Student: The target is acyl carrier protein from Eubacteriales.

Its sequence: MMKTLRERVLQILQEVRHDVDFEKETKLIDDGILDSFDIIAVVSELNENFEIEITADELEPENFNTLDAVVELVESLQ

The starting minibinder: SPYLRKRRRIIKRALKVFKKFIAGFEKKIRDVIEASGGNPGPAEQALVDKNKRSLAWVQYGKARAKRVIAMLTRMIAAND

Predicted structure:
Amino acid sequence: MMKTLRERVLQILQEVRHDVDFEKETKLIDDGILDSFDIIAVVSELNENFEIEITADELEPENFNTLDAVVELVESLQ
Amino acid sequence: SPYLRKRRRIIKRALKVFKKFIAGFEKKIRDVIEASGGNPGPAEQALVDKNKRSLAWVQYGKARAKRVIAMLTRMIAAND
């Protein structure tokens, strides 16, 4: 049994905000569901868990508005 | 409390990322201004203004993170 990248990213997002349905939300940033505190906590956990470095260059709503966008970002930096 | 100490540690780690993002946006602003010879045109100024908004957004979050760390520190002291 092996967790997919998507499942691992979802788990990290849920640890930061257990009250959000990340499978269904499409405007996490644009609708203010996640604020800067949430996003940086997510970034910190992603960097740690995947040994990547998300920087200011990647801080755009299209990278964080959906679960799949976050997964694509992580994949691109591996 | 182990829970409070774990939560404070996670937020302190995130604070390091806040600092890196702030430095990154500050560099983006400097680079645009330097590339323009200190006199940005309308397109360059729009990019400066966008990066200033991102900087302010991250600075707000960092300030909140510092307040949460201070609160957790007080709660830890009260429970010890």
């Amino acid at each position: 049994m092996m967790k997919t990248l998507r499942e691992r990213v979802l788990q990290i997002l849920q640890e930061v905000r257990h009250d959000v349905d990340f499978e269904k939300e499409t405007k996490l940033i644009d609708d203010g569901i996640l604020d800067s505190f949430d996003i940086i906590a997510v970034v910190s956990e992603l960097n740690e868990n995947f040994e990547i470095e998300i920087t200011a260059d990647e801080l755009e709503p299209e990278n964080f508005n959906t679960l799949d966008a976050v997964v694509e970002l992580v994949e691109s930096l591996q | 409390s182990p829970y409070l100490r774990k939560r404070r540690r996670i937020i302190k780690r995130a604070l390091k990322v806040f600092k890196k993002f702030i430095a990154g946006f500050e560099k983006k602003i400097r680079d645009v201004i330097e590339a323009s010879g200190g006199n940005p045109g309308p397109a360059e100024q729009a990019l400066v203004d966008k990066n200033k908004r991102s900087l302010a957004w991250v600075q707000y979050g960092k300030a909140r993170a510092k307040r949460v760390i201070a609160m957790l520190t007080r709660m830890i002291a009260a429970n010890d």

Tutor: All structures and binding effects here are computed, not measured: they come from predicted complexes and assessments of their interfaces.

Student: What does Phe21Leu+Arg64Lys do to the binder?

Tutor: It ranks far higher than the start, and both mutations carry forward. In the first helix, Leu21 keeps the target's Ile40, Thr55 and Leu59 but gives up Val43, Ile54 and Ala56. In the second, Lys64 preserves the salt bridge to target Asp35 and the packing against Phe37. The contacts don't explain the gain, and neither mutation can take sole credit.

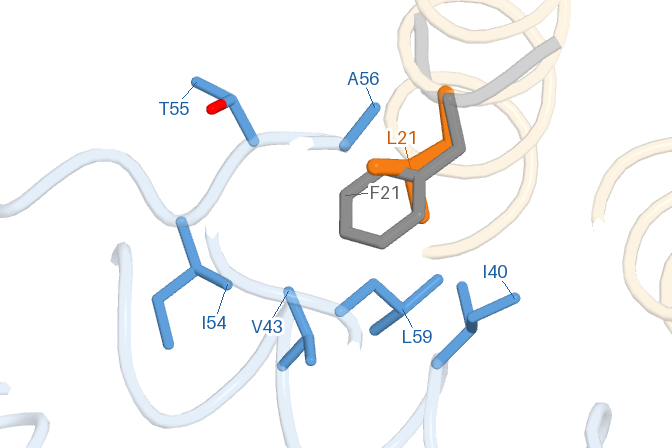
Phe21Leu, with the old side chain gray, the new one orange, and target residues including Ile40, Thr55 and Leu59 blue. Only one of the repeated predictions is pictured each time, with dashes for its possible hydrogen bonds; the text counts only contacts that most of the models share.

Student: What about Leu21Glu+Gly61Met?

Tutor: Predicted binding is far weaker, with no reliable placement of the binder. Leu21 lay against the target's Ile40, Thr55 and Leu59, while Gly61, in the second helix, made a backbone hydrogen bond to target Ser36. Charge on a greasy patch or bulk at a close approach could be responsible.

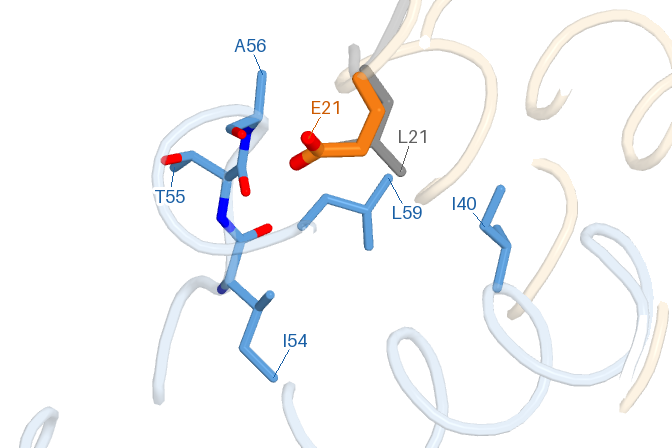
Leu21Glu laid onto the earlier pose, near target Ile40, Thr55 and Leu59.

Student: And Phe25Lys, in the first helix?

Tutor: It ranks far lower. The ring covered the target's Ala56 and Leu59, whereas lysine only grazes Ala56, probably a poor substitute on this nonpolar surface. Binder Lys28 also loses its salt bridge to target Asp57.

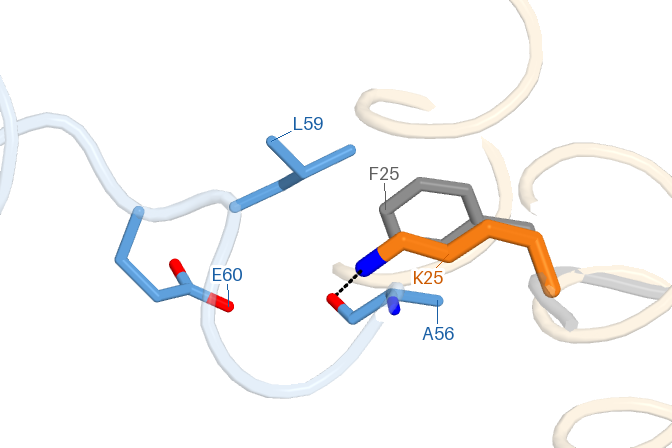
Phe25Lys beside target Ala56, Leu59 and Glu60.

Student: How does Phe25Leu+Lys28Ile fare?

Tutor: Predicted affinity decreases sharply. Leu25 reaches the target's Ala56 but not Leu59, and Ile28, a turn further along, trades the salt bridge to target Asp57 for no lasting contact. Either loss could matter.

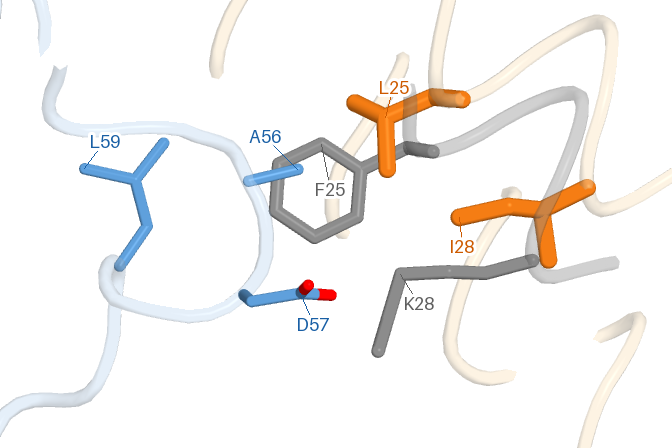
Phe25Leu+Lys28Ile with target Ala56, Asp57 and Leu59.

Student: What happens with Leu21Asp?

Tutor: This variant ranks far lower. Aspartate hydrogen-bonds to the backbone of target Ala56 and still meets Leu59, but leucine's packing against Ile40 and Thr55 disappears. The new bond probably cannot repay the cost of partly burying a charge.

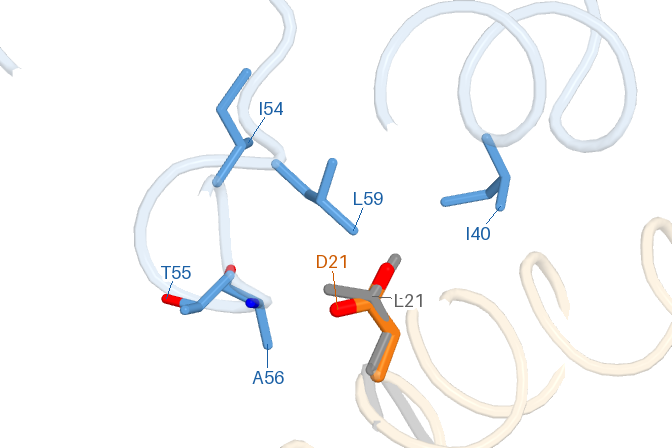
Leu21Asp among target Ile40, Thr55, Ala56 and Leu59.

Student: And Lys6Arg+Ala56Lys?

Tutor: Predicted binding is about the same, so neither is kept. Early in the first helix, arginine maintains lysine's salt bridge to target Glu15. The binder's position 56, in the second helix, has no stable target contact before or after.

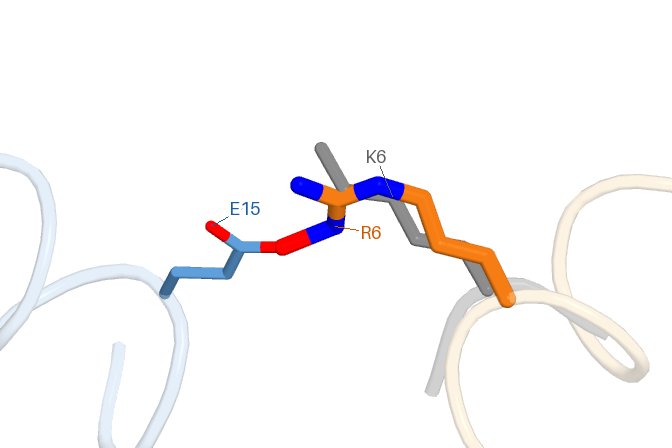
Lys6Arg next to target Glu15.

Student: What comes of Phe25Ile+Val58Ile?

Tutor: It ranks lower. Ile25 holds target Ala56 but misses Leu59, which binder Trp57 loses too. Position 58, in the second helix, only brushes the target's Ser36 and Leu59 either way. Reduced cover of Leu59 is a plausible cause, though the mutations aren't separated.

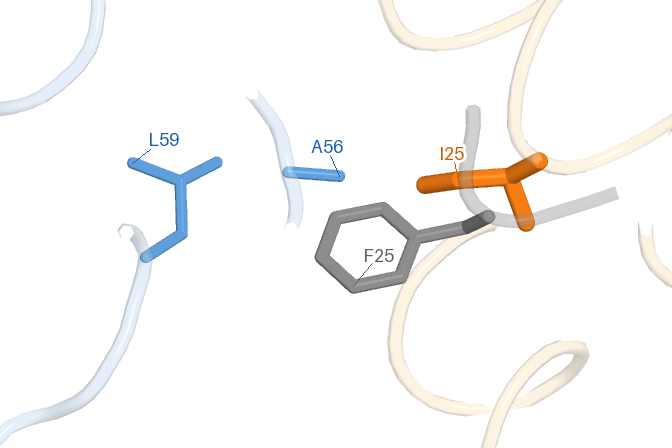
Phe25Ile with target Ala56 and Leu59.

Student: How about Lys64Ser?

Tutor: Predicted affinity decreases. Lysine paired with the target's Asp35 and lay against Phe37; short, neutral serine loses the salt bridge and hardly reaches the ring. Binder Val68 also loses touch with that ring.

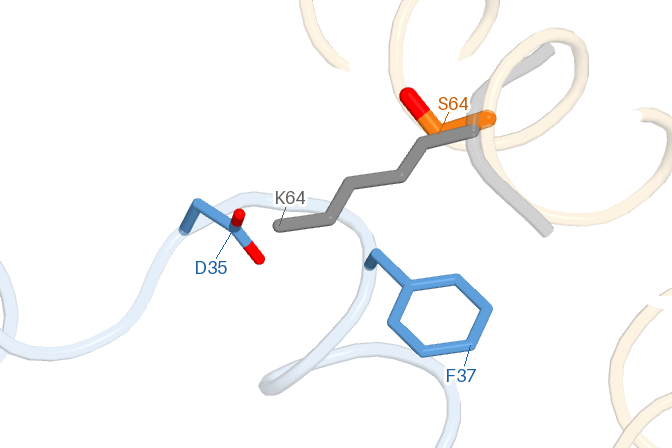
Lys64Ser near target Asp35 and Phe37.

Student: And Lys64Ile?

Tutor: That ranks far lower. Isoleucine retains the packing against target Phe37 but cannot pair with Asp35, suggesting that the positive charge matters. The contacts don't explain why the drop is larger than with serine.

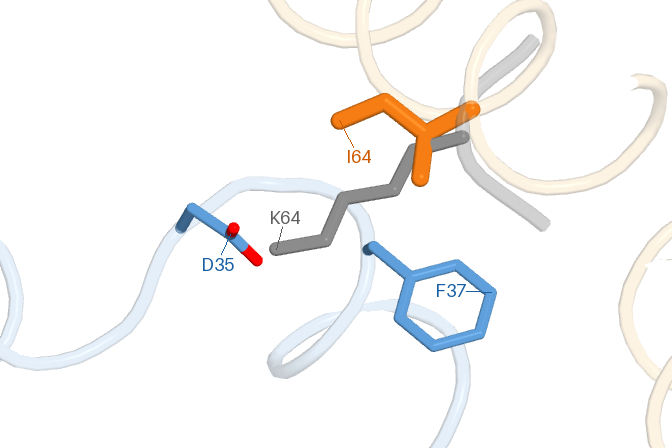
Lys64Ile near target Asp35 and Phe37.

Student: What does Arg7Leu do, early in the first helix?

Tutor: Predicted binding is weaker. Arginine only skimmed the target's Glu15 and Val16, and leucine makes no persistent contact. That explains little, though longer-range attraction to this acidic target may be lost.

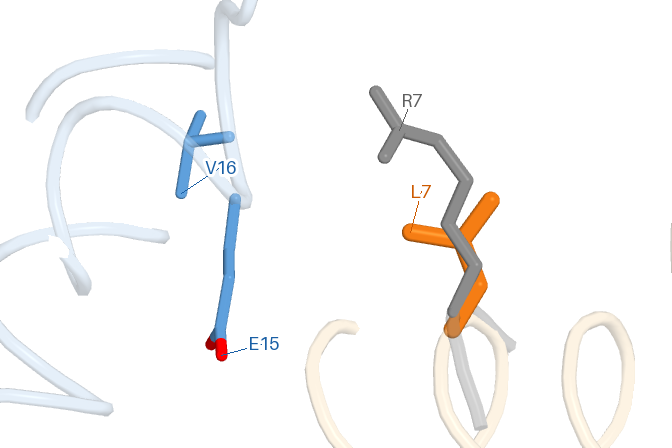
Arg7Leu with target Glu15 and Val16.

Student: What about Val17Lys+Gly61His?

Tutor: It ranks far lower, and the binder sits differently. Val17, in the first helix, rested against the target's Ile40 and Ser44; lysine instead meets Ala41, makes a backbone hydrogen bond to Ser44 and pairs with Glu45. His61 hydrogen-bonds to target Ser36, as glycine's backbone did, and touches Ile40. One or both larger side chains may not fit the original arrangement.

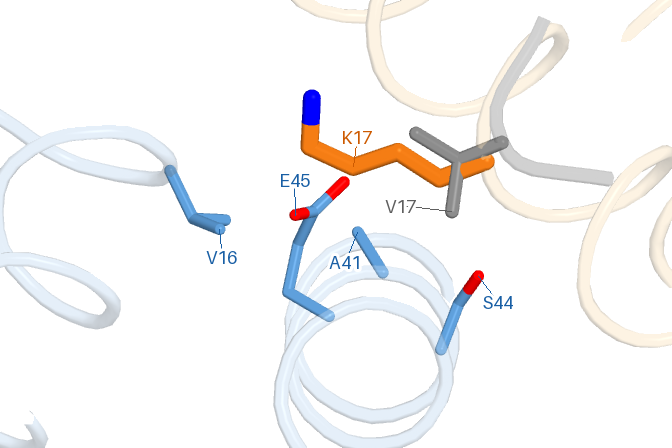
Val17Lys, with the old binder laid onto the new pose, near target Ala41, Ser44 and Glu45.

Student: And Lys6Tyr+Ile10Tyr, both in the first helix?

Tutor: Predicted affinity decreases. Tyr10 lies against target Glu45 as isoleucine did, while Tyr6 loses the salt bridge to target Glu15 and finds no regular partner. The missing charge pair may be the reason, but it isn't isolated.

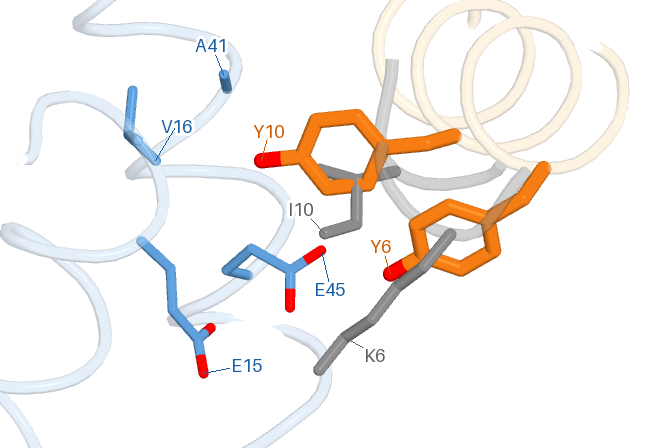
Lys6Tyr+Ile10Tyr with target Glu15, Val16, Ala41 and Glu45.

Student: How does Phe25Glu compare?

Tutor: It ranks far below the best design so far. Glutamate abandons the target's Ala56 and Leu59, and the salt bridges from binder Lys28 and Lys50 to target Asp57 and Glu60 vanish. An acid probably suits neither the nonpolar patch nor its acidic rim.

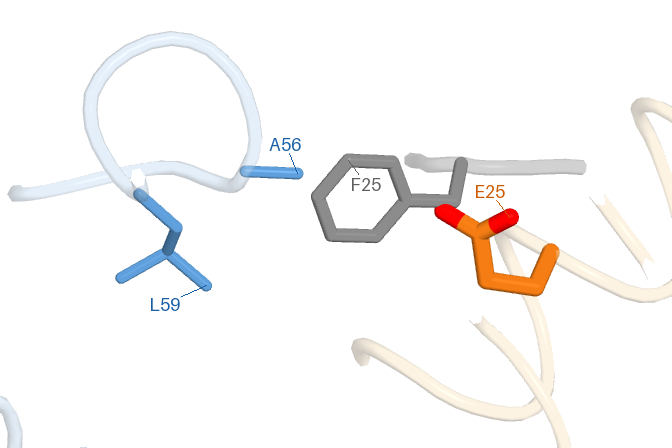
Phe25Glu beside target Ala56 and Leu59.

Student: What about Phe18Ile+Gly24Leu, in the first helix?

Tutor: The ranking is essentially unchanged, and neither is kept. Position 18 still meets target Ile40, and 24 still just grazes target Ala56. Binder Phe25 loses its packing, while Ala14 gains the target's Ile40 and Ala41, so losses and gains may cancel.

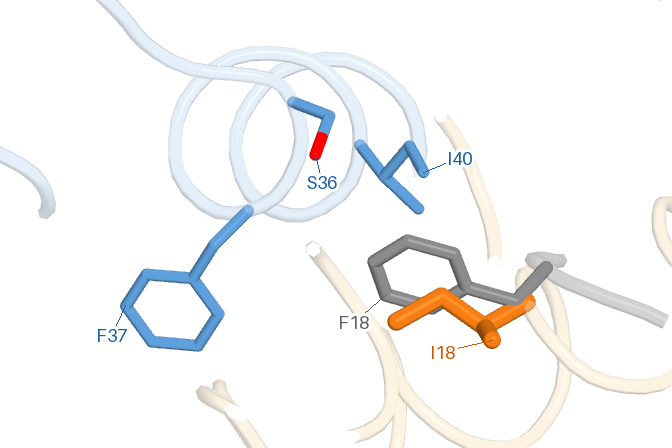
Phe18Ile with target Ser36, Phe37 and Ile40.

Student: And Ile10Leu+Lys50Glu?

Tutor: Predicted affinity holds about level, so the best design so far stands. Leu10 keeps target Glu45 and adds Glu15. In the second helix, Glu50 replaces a salt bridge to target Glu60 with a nearby like charge. Either the effects offset or that bridge contributes little.

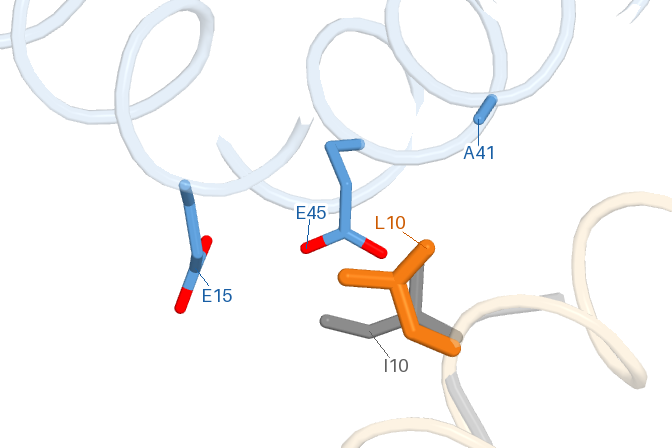
Ile10Leu near target Glu15, Ala41 and Glu45.

Student: What does Phe18Ala do?

Tutor: Predicted binding is stronger, and the mutation carries forward. Alanine still touches target Ile40. Binder Ala14 gains packing against that residue and a backbone hydrogen bond to target Ser44, and binder Val17 gains target Val43, although Val17 and Leu21 both let go of Ile40. Removing the ring may let the helix settle more comfortably.

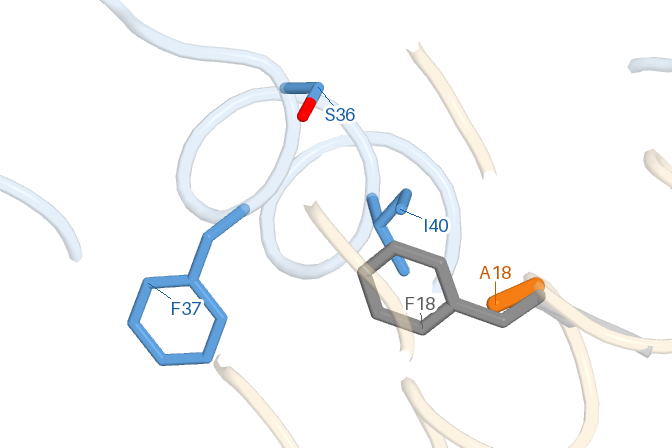
Phe18Ala with target Ser36, Phe37 and Ile40.

Student: And Ala18Trp, on that design?

Tutor: It ranks far lower. Tryptophan keeps target Ile40 and adds Phe37, and binder Val17 and Leu21 regain Ile40. Added contacts need not help: the large ring plausibly forces a less favorable fit between the helices.

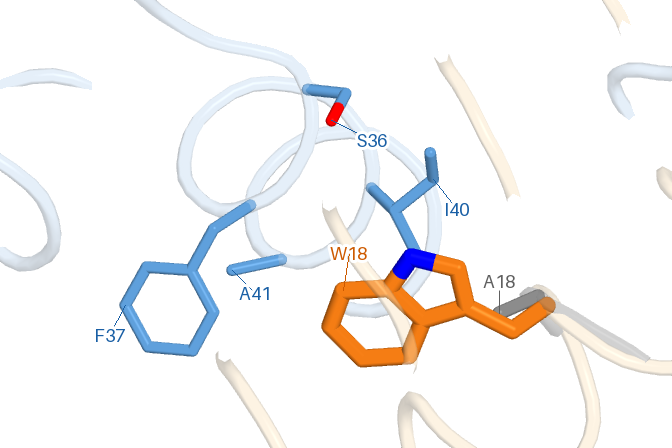
Ala18Trp among target Ser36, Phe37, Ile40 and Ala41.

Student: What about Ala65Asp+Val68Tyr, in the second helix?

Tutor: Predicted binding scarcely changes, and neither is kept. Both positions still lie against target Phe37. Binder Arg13 gains a salt bridge to target Glu48, while binder Ile10, Ile11 and Ala14 lose some packing, perhaps an even trade.

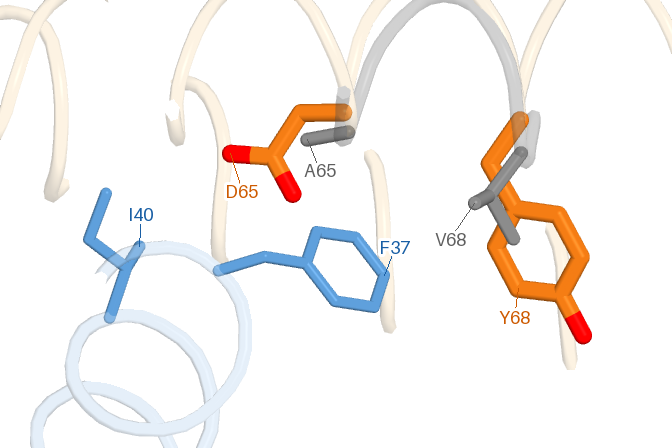
Ala65Asp+Val68Tyr beside target Phe37 and Ile40.

Student: How does Arg13Gln+Leu21Met fare?

Tutor: It ranks about the same and isn't carried forward. In the first helix, Gln13 loses arginine's salt bridge to target Glu45 and packing against Glu48, merely brushing Ser44. Leu21 met only target Thr55 in this design; flexible methionine adds Val43, Ile54 and Leu59, which may compensate.

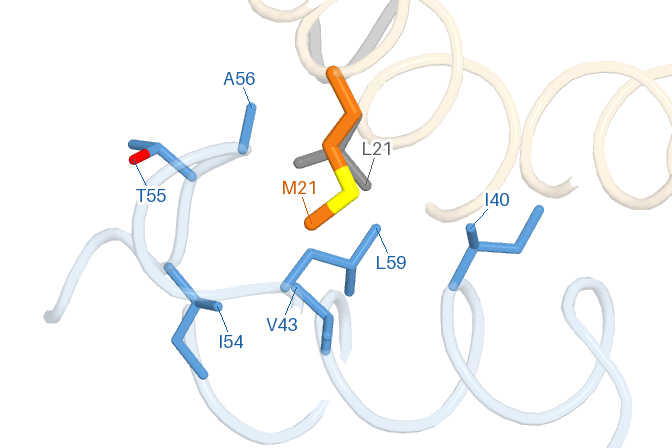
Leu21Met among target Val43, Ile54, Thr55 and Leu59.

Student: Which design is best overall?

Tutor: The one with Phe18Ala+Phe21Leu+Arg64Lys. It ranks far higher than the start, and its interface is predicted with confidence.

Its sequence: SPYLRKRRRIIKRALKVAKKLIAGFEKKIRDVIEASGGNPGPAEQALVDKNKRSLAWVQYGKAKAKRVIAMLTRMIAAND

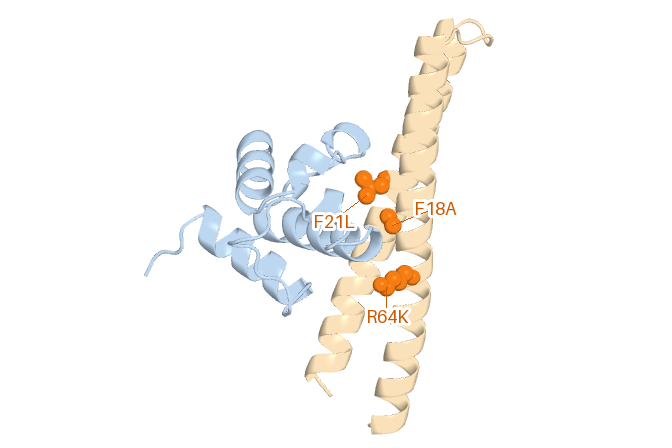
The final complex, with the target pale blue, the binder pale orange, and side chains that differ from the start as orange spheres.

Student: What does this target want from a binder?

Tutor: The predictions favor a nonpolar center edged with positive charge. On the binder's first helix, that means small alanine at 18 against target Ile40, leucine or perhaps methionine at 21 by target Thr55, and phenylalanine at 25 over target Ala56 and Leu59. On the second, they favor Lys64, which serves both Asp35 and Phe37 of the target. Binder Trp57 and Gly61 make backbone hydrogen bonds to target Ser36, though neither is varied alone.

Around the edge, binder Arg7 ranks above leucine, and Lys6, Arg13 and Lys28 can pair with target acids, although their value is inferred only from combined mutations. The predictions disfavor acids at 21, either charge at 25, tryptophan at 18 and neutral residues at 64. Less certainly, they also argue against smaller nonpolar residues at 25 and bulk at 61.